Review of a minibinder against a Burkholderia DUF4303 protein

The target was a DUF4303 domain-containing protein from Burkholderia, possibly a single domain of it. Its site combined acidic loops and helical segments with a patch of leucine, methionine and phenylalanine side chains.

Target sequence: MNTQDLIEHIAQATAAVFSALKSEHPDEHFYAFALYTDSSAMSVLAAGNSEQALEDILKNADDRSPESDAYYRWASSEWAYEAFHGAEFKGVSKIVRESPDRSNFSKFKADVHAAMIAALRKVDAGGVFGTGADRENIIIFVTITDDDNAEQLENDSAKLLNSPAAYQRFLNRYDVTGS

Starting design, a minibinder of 65 residues: SFARQYRVYRSYLDTGLSDDEASELFRRHYRRRSRRSPAAALSDEELDALLAFFRELYRRYRRRR

A model of the two together, with the target as the first chain:
């Protein structure tokens, strides 16, 4: 698989999707954006959430414990903008689905995760996620929808993609004692 | 929500997966998420019905494009 080609396709789709989130929801303050795949690496998609969208989600939740609030804040499968503009990832998903490197699937899957991280870094370097305090207010990371080890990938990617201070808050996201 | 679940399903198809592949990925996504509230989770038969409904919505969506 040409890793640089994959990184570029993911980066282009990512930038398009995040830009669409901001333009379609200009009064919302996005606090998280993630790329995700599945355990079979058949597609790449994006998810995002804003403080305003989170507030609406929490208003309708049956459980208002701190644990439940943290779940809704950080579980990308609960976010208002999960799979937003998914057609933007058609080219990416074709590349991963059709790659002959799938024959060594464990390595292939790791390479796809690395490419997703590298693409987010590339988009971030272009200023798409903002700068200064605005950038600090958004956590970006990579996850998997159907893997018990998703949290490890979330933490590892967030460490590589965010400031040390932002990463530390993310790492402790489910520690609600004293909240 | 129903609209977000349909968007997840549609996005798999829009990225070029077959109906069978999109349904399989949607089921795995759904079953992982539903672990949070297992008493409220759809049965396999209900999930089959939901996916049949989503396929109909997608056919209408494609005709408008």
């Amino acid at each position: 698989m040409n890793t640089q080609d994959l990184i570029e396709h993911i980066a282009q789709a990512t930038a398009a999707v995040f830009s669409a989130l901001k333009s379609e929801h200009p009064d919302e303050h996005f606090y998280a954006f993630a790329l995700y795949t599945d355990s079979s690496a058949m597609s790449v998609l994006a998810a995002g959430n804003s403080e305003q969208a989170l507030e609406d989600i929490l208003k309708n939740a049956d459980d208002r414990s701190p644990e439940s609030d943290a779940y809704y804040r950080w579980a990308s499968s609960e976010w208002a903008y999960e799979a937003f503009h998914g057609a933007e990832f058609k080219g990416v998903s074709k590349i991963v689905r059709e790659s002959p490197d799938r024959s060594n699937f464990s390595k292939f899957k790791a390479d796809v995760h690395a490419a997703m991280i590298a693409a987010l870094r590339k988009v971030d370097a272009g200023g798409v996620f903002g700068t200064g305090a605005d950038r600090e207010n958004i956590i970006i990371f990579v996850t998997i929808t159907d893997d018990d080890n998703a949290e490890q990938l979330e933490n590892d990617s967030a460490k590589l993609l965010n400031s040390p201070a932002a990463y530390q808050r993310f790492l402790n996201r489910y520690d609600v004692t004293g909240s | 929500s129903f609209a977000r679940q349909y968007r997840v399903y549609r996005s798999y198809l829009d990225t070029g997966l077959s109906d069978d592949e999109a349904s399989e990925l949607f089921r795995r996504h759904y079953r992982r998420r539903s672990r949070r509230s297992p008493a409220a989770a759809l049965s396999d038969e209900e999930l089959d019905a939901l996916l049949a409904f989503f396929r109909e919505l997608y056919r209408r969506y494609r005709r408008r494009r």

All structures and binding effects described here were predicted by computation, and none was measured in a laboratory.

The binder's first helix ran from target E78 and E82 toward L45, F89 and R97. Its second helix returned past target M42, D38, D146 and D148 to Y71. Each candidate added one mutation to the current lead, the best design up to that point.

1. H29V probably impaired binding, according to the prediction. In the binder's second helix, histidine had hydrogen-bonded to target E82 and rested against E82 and T145. Valine touched only T145, and binder R28 stopped packing against target D146. A short, nonpolar side chain apparently could not replace histidine beside these polar groups. The starting design remained the current lead.

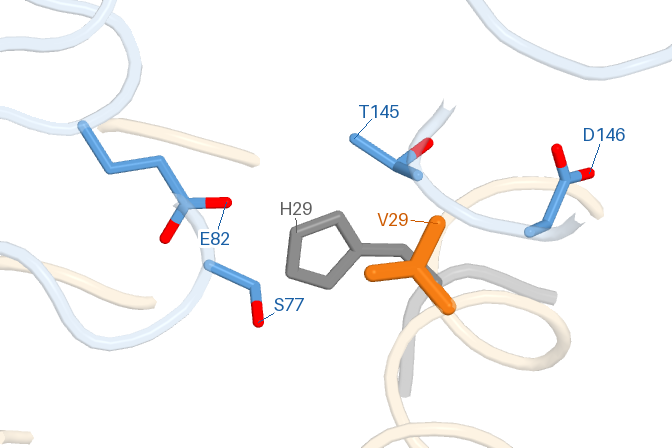
H29V with target S77, E82, T145 and D146, showing the old side chain in gray, the new one in orange and target residues in blue. Dashes in these pictures mark polar contacts in a single prediction; the text goes by what most predictions agree on, which may be fewer bonds.

2. T15L, checked in silico, looked like a binder upgrade. At the end of the first helix, threonine had lain against target F89 and S93, with a backbone hydrogen bond to R97. Leucine kept these contacts and also reached target S43 and L45, while binder Y12 settled against S43. The longer hydrocarbon chain likely covered this partly hydrophobic patch better, although contacts along the second helix shifted too. This candidate became the current lead.

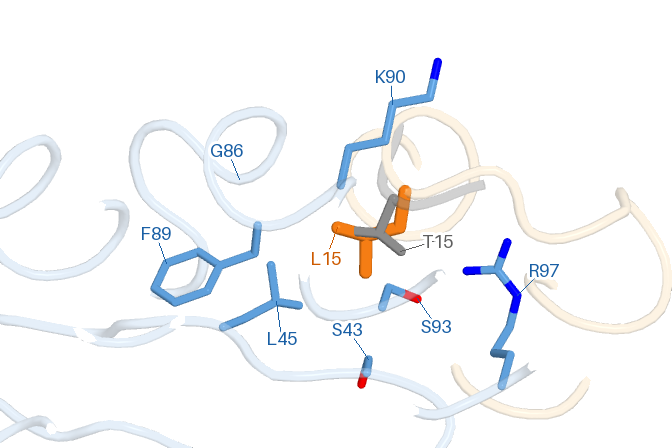
T15L among target S43, L45, F89, S93 and R97.

3. Once S18T was made, the binder was expected to grip the target about as tightly as the current lead did. Neither side chain made lasting contact with the target from the loop between the first two helices, so the extra methyl group presumably had nothing to engage. The mutation was not kept.

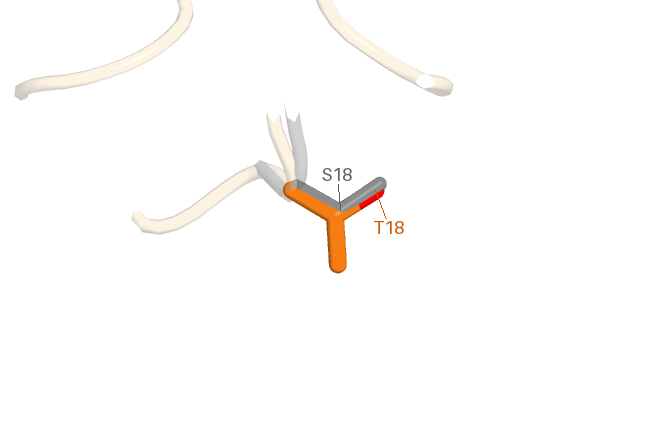
S18T, with no target residue near enough to be drawn.

4. S11P probably made no difference to modelled binding and was set aside. Serine, in the first helix, had touched target L45 and hydrogen-bonded to the backbone of A83. Proline lay against both without that bond. Binder R7 lost its hydrogen bonds to the target backbone, while binder R4 gained one to target W79. Proline usually strains a helix, but here gains and losses may have balanced.

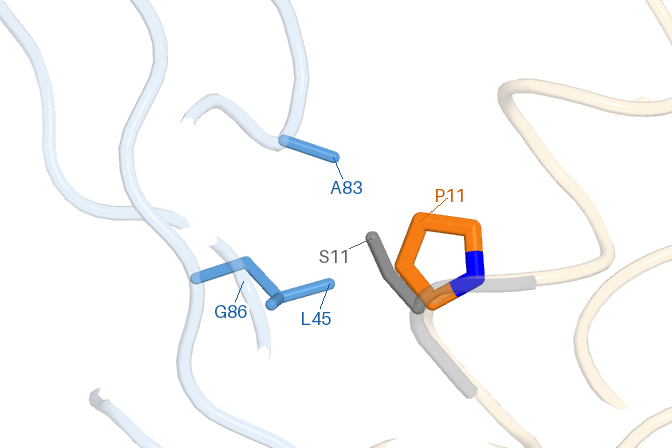
S11P beside target L45, A83 and G86.

5. S11W looked like a large downgrade when checked in silico. Tryptophan retained the hydrogen bond to the backbone of target A83 but left L45 to lie across A83, G86 and A87. Binder Y12 lost contact with target S43 and L45, as did binder D14 with target A87. Since serine and proline were both tolerated, the likely problem was bulk that unseated the first helix. S11 was retained.

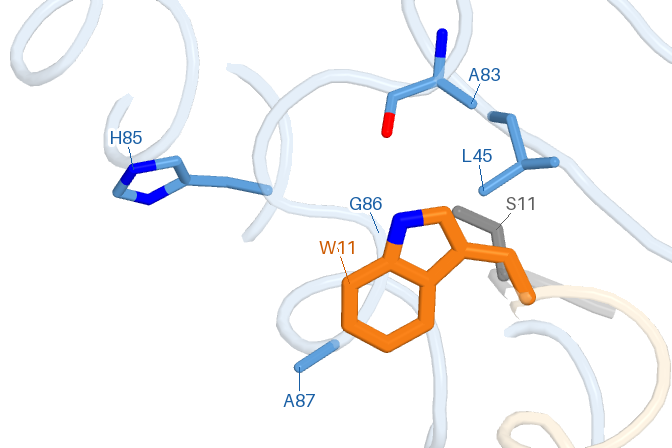
S11W with target L45, A83, H85, G86 and A87.

6. With R4K in place, the predicted grip was about as tight as the current lead's. Early in the first helix, arginine had formed salt bridges with target E78 and E82 and a hydrogen bond to the backbone of S77. Lysine gave up E78, kept the E82 bridge and S77 bond, and added a bond to the backbone of target W79. Either cation seemed to suit this cluster of carboxylates and carbonyls. R4 stayed.

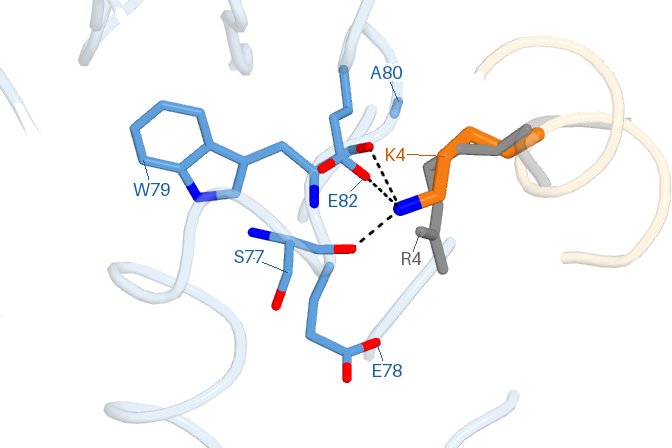
R4K among target S77, E78, W79, A80 and E82.

7. R35Y probably left computed binding unchanged. Late in the second helix, arginine and tyrosine alike only grazed target E151, suggesting that the position was too peripheral for the exchange of a charge for a ring to matter. The current lead stood.

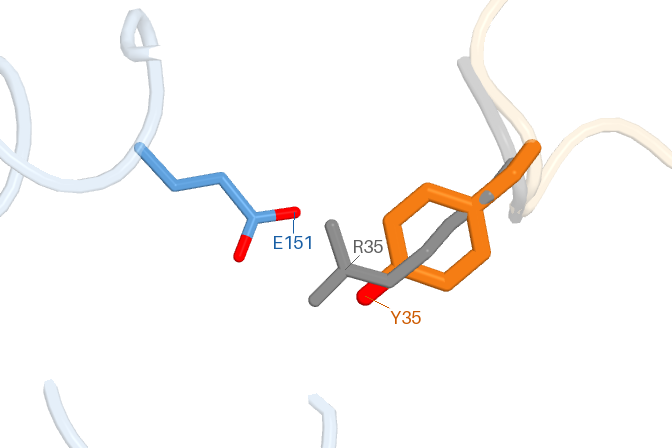
R35Y near target E151.

8. R28Y came through the in silico check looking like a large downgrade and was dropped. From the second helix, arginine had formed salt bridges with target D38 and D146 and a hydrogen bond to S40. Tyrosine kept only the packing against D146, and some first-helix contacts also disappeared. The rigid ring may have fitted poorly between these polar loops; this candidate alone could not separate that from the loss of charge.

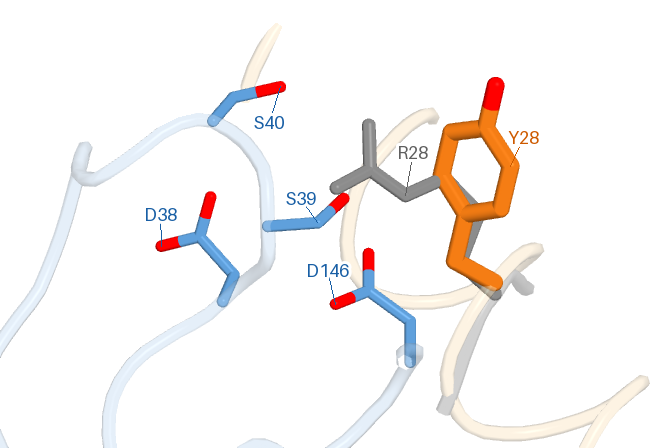
R28Y with target D38, S39, S40 and D146.

9. Once E21K was made, the binder was predicted to hold the target about as firmly as the current lead did. Both glutamate and lysine leaned on target M42 from early in the second helix. That contact plausibly relied on the hydrocarbon part of the side chain, whatever the charge at its tip. E21 was retained.

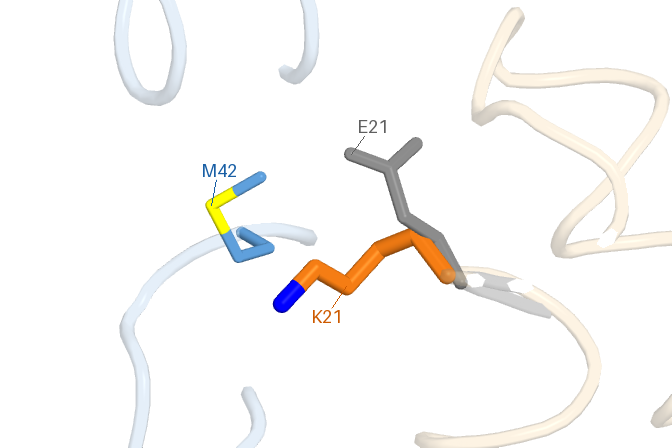
E21K beside target M42.

10. L17Q probably impaired binding severely, by the prediction. In the loop after the first helix, leucine had rested on target R97. Glutamine instead lay against target M42 and hydrogen-bonded to its backbone, while binder S11, Y12 and D14 each lost an interaction. Leucine may have helped seat the loop and adjoining helix in a way that a new polar bond could not replace. The mutation was discarded.

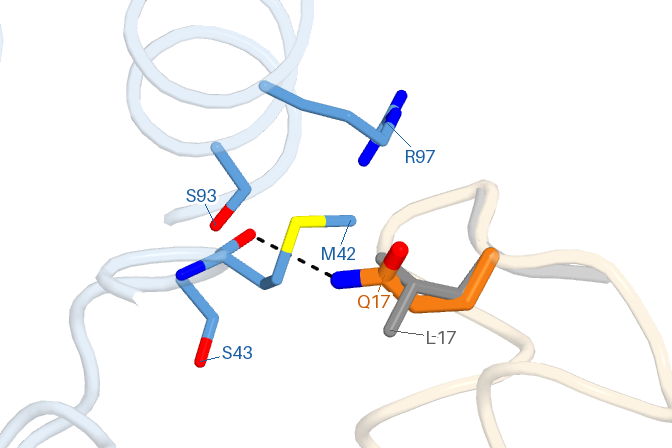
L17Q among target M42, S43, S93 and R97.

11. R28E, checked in silico, looked like a wash. Glutamate gave up arginine's salt bridges and put a negative charge near target D38 and D146. However, it hydrogen-bonded to target T145 and to the side chain and backbone of S39, which may have offset the repulsion. A positive charge therefore seemed unnecessary here. The current lead kept R28.

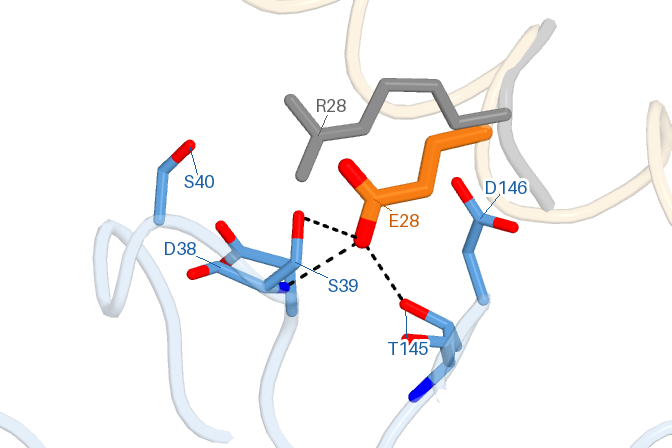
R28E with target D38, S39, S40, T145 and D146.

12. With R28Q made, the expected grip was about the same as the current lead's. Glutamine preserved only arginine's packing against target D146, while binder R32 took up a salt bridge to that aspartate. Glutamine and tyrosine thus had the same direct contact but very different outcomes, which pointed to ring shape or bulk as tyrosine's likely fault. R28Q was not carried forward.

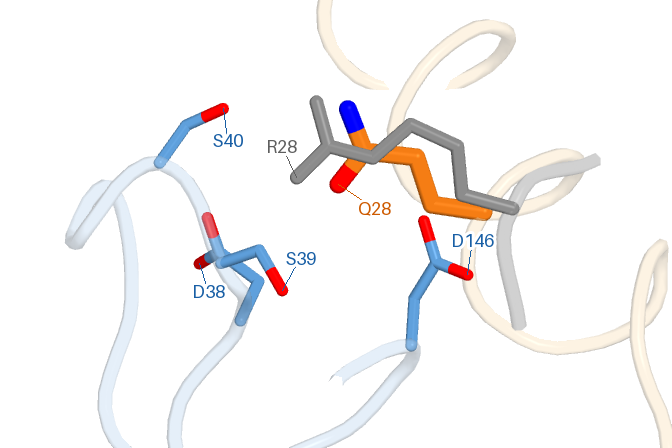
R28Q beside target D38, S39, S40 and D146.

13. G16D probably had no effect on predicted binding. Glycine, in the loop just after the first helix, had only brushed target R97, whereas aspartate lay against target K90. Despite the opposite charges, no salt bridge to K90 appeared, and contacts elsewhere were both gained and lost, perhaps cancelling out. G16 stayed.

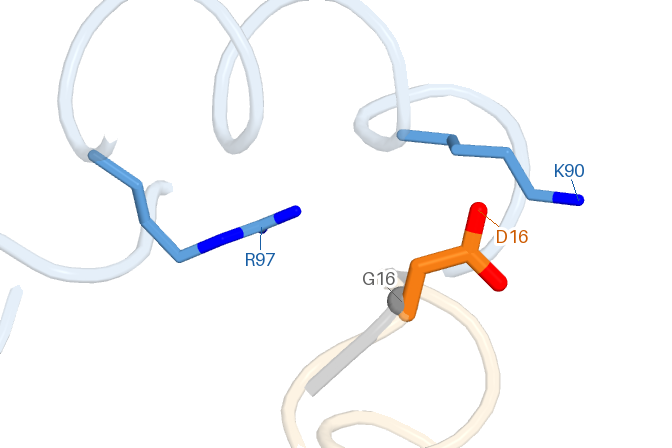
G16D near target K90 and R97.

14. R36W looked like a wash in silico and was not adopted. At the end of the second helix, arginine had touched target Y174 and formed a salt bridge with E151. Tryptophan lay against target S68 and Y71 instead, and the contacts of binder R4 were rearranged. The new packing may have roughly repaid the lost ion pair.

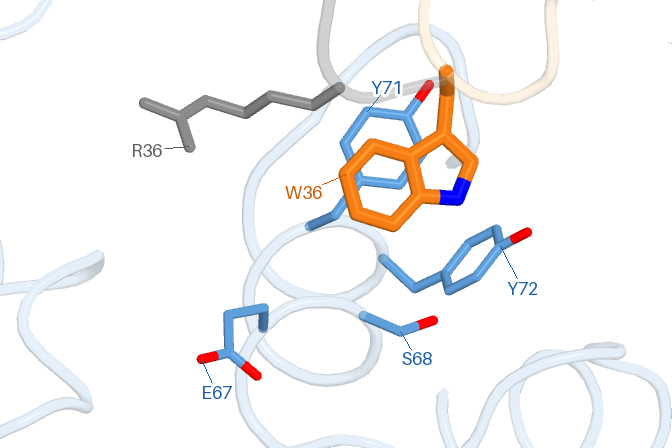
R36W with target E67, S68, Y71 and Y72, the old binder overlaid on the new pose.

15. Once G16W was made, the binder was predicted to grip the target more loosely than the current lead did. Where glycine had made little contact, tryptophan covered target K90 and K94 and formed a backbone hydrogen bond to R97. Farther away, binder R4 and V8 stopped packing against target E82. As aspartate had been tolerated, the larger ring may have shifted the first helix. The current lead was unchanged.

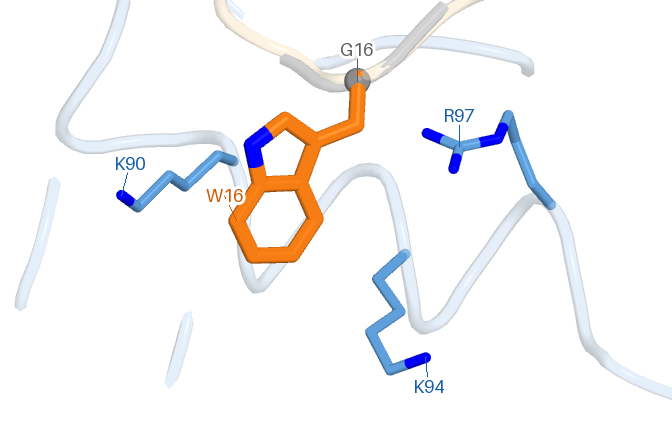
G16W beside target K90, K94 and R97.

16. R35K probably made no difference to computed binding and was left out. Arginine had scarcely reached target E151, and lysine made no persistent contact. As with tyrosine, the result suggested that this side chain contributed little.

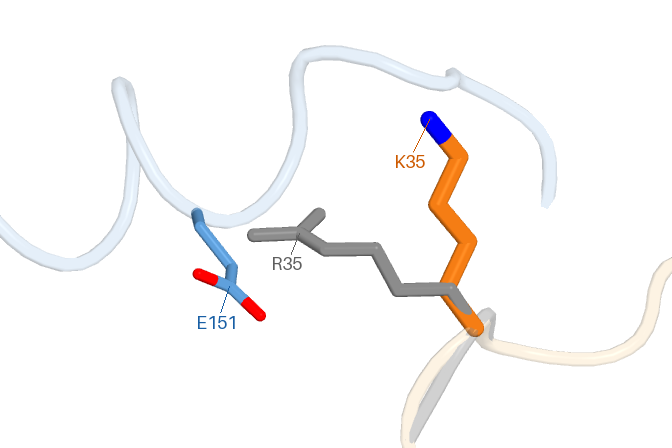
R35K near target E151.

17. S37N, checked in silico, looked like a binder upgrade. In the loop after the second helix, serine had simply rested on target Y71. Asparagine kept that contact and added hydrogen bonds to target Y72 and E78, likely anchoring this end through the longer reach of its amide. Binder H29 also gained a hydrogen bond to target T145, and binder R32 bonded to the backbones of target I144 and D147, though some other contacts lapsed. This candidate became the current lead.

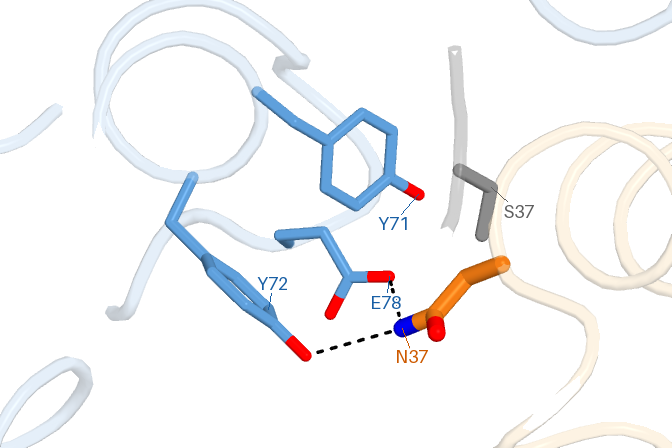
S37N with target Y71, Y72 and E78.

18. With R65Q in place, the binder was expected to hold the target about as tightly as the current lead did. Neither arginine nor glutamine engaged the target consistently from the binder's C-terminus, which likely explained the result. The mutation was not kept.

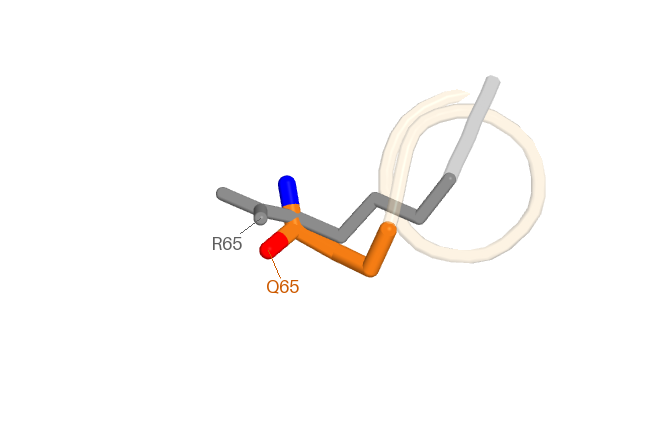
R65Q, with no target residue close enough to appear.

The best design overall was T15L+S37N. It was predicted to bind better than the starting design, and its interface was modelled with confidence.

Final sequence: SFARQYRVYRSYLDLGLSDDEASELFRRHYRRRSRRNPAAALSDEELDALLAFFRELYRRYRRRR

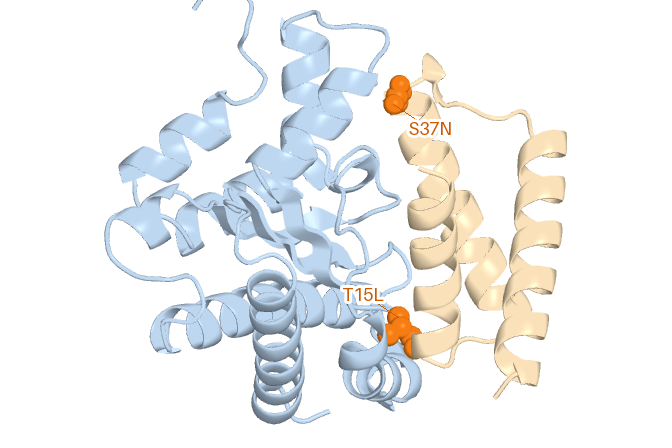
The whole final complex, with the target in pale blue, the binder in pale orange and the T15L+S37N side chains as orange spheres.

The predictions favored a binder with hydrophobic packing at one end of the site and hydrogen bonds at the other. They preferred leucine to threonine at binder position 15, against target L45 and F89, and leucine to glutamine at position 17, against target R97. At position 37 they favored asparagine, whose amide reached target Y72 and E78.

Across the acidic middle, the predictions accepted arginine or lysine at binder position 4 and a flexible polar side chain of any charge at 28, and they preferred histidine to valine at 29. Binder R7, V8, Y12, R32 and R33 also formed part of the interface but were never varied, so their requirements remained unknown. Positions 18, 21, 35, 36 and 65 tolerated the mutations tried without predicted gain. Besides glutamine at 17 and valine at 29, the changes to avoid were large aromatic rings at 11 and 28 and, less severely, at 16, even where they brought new contacts.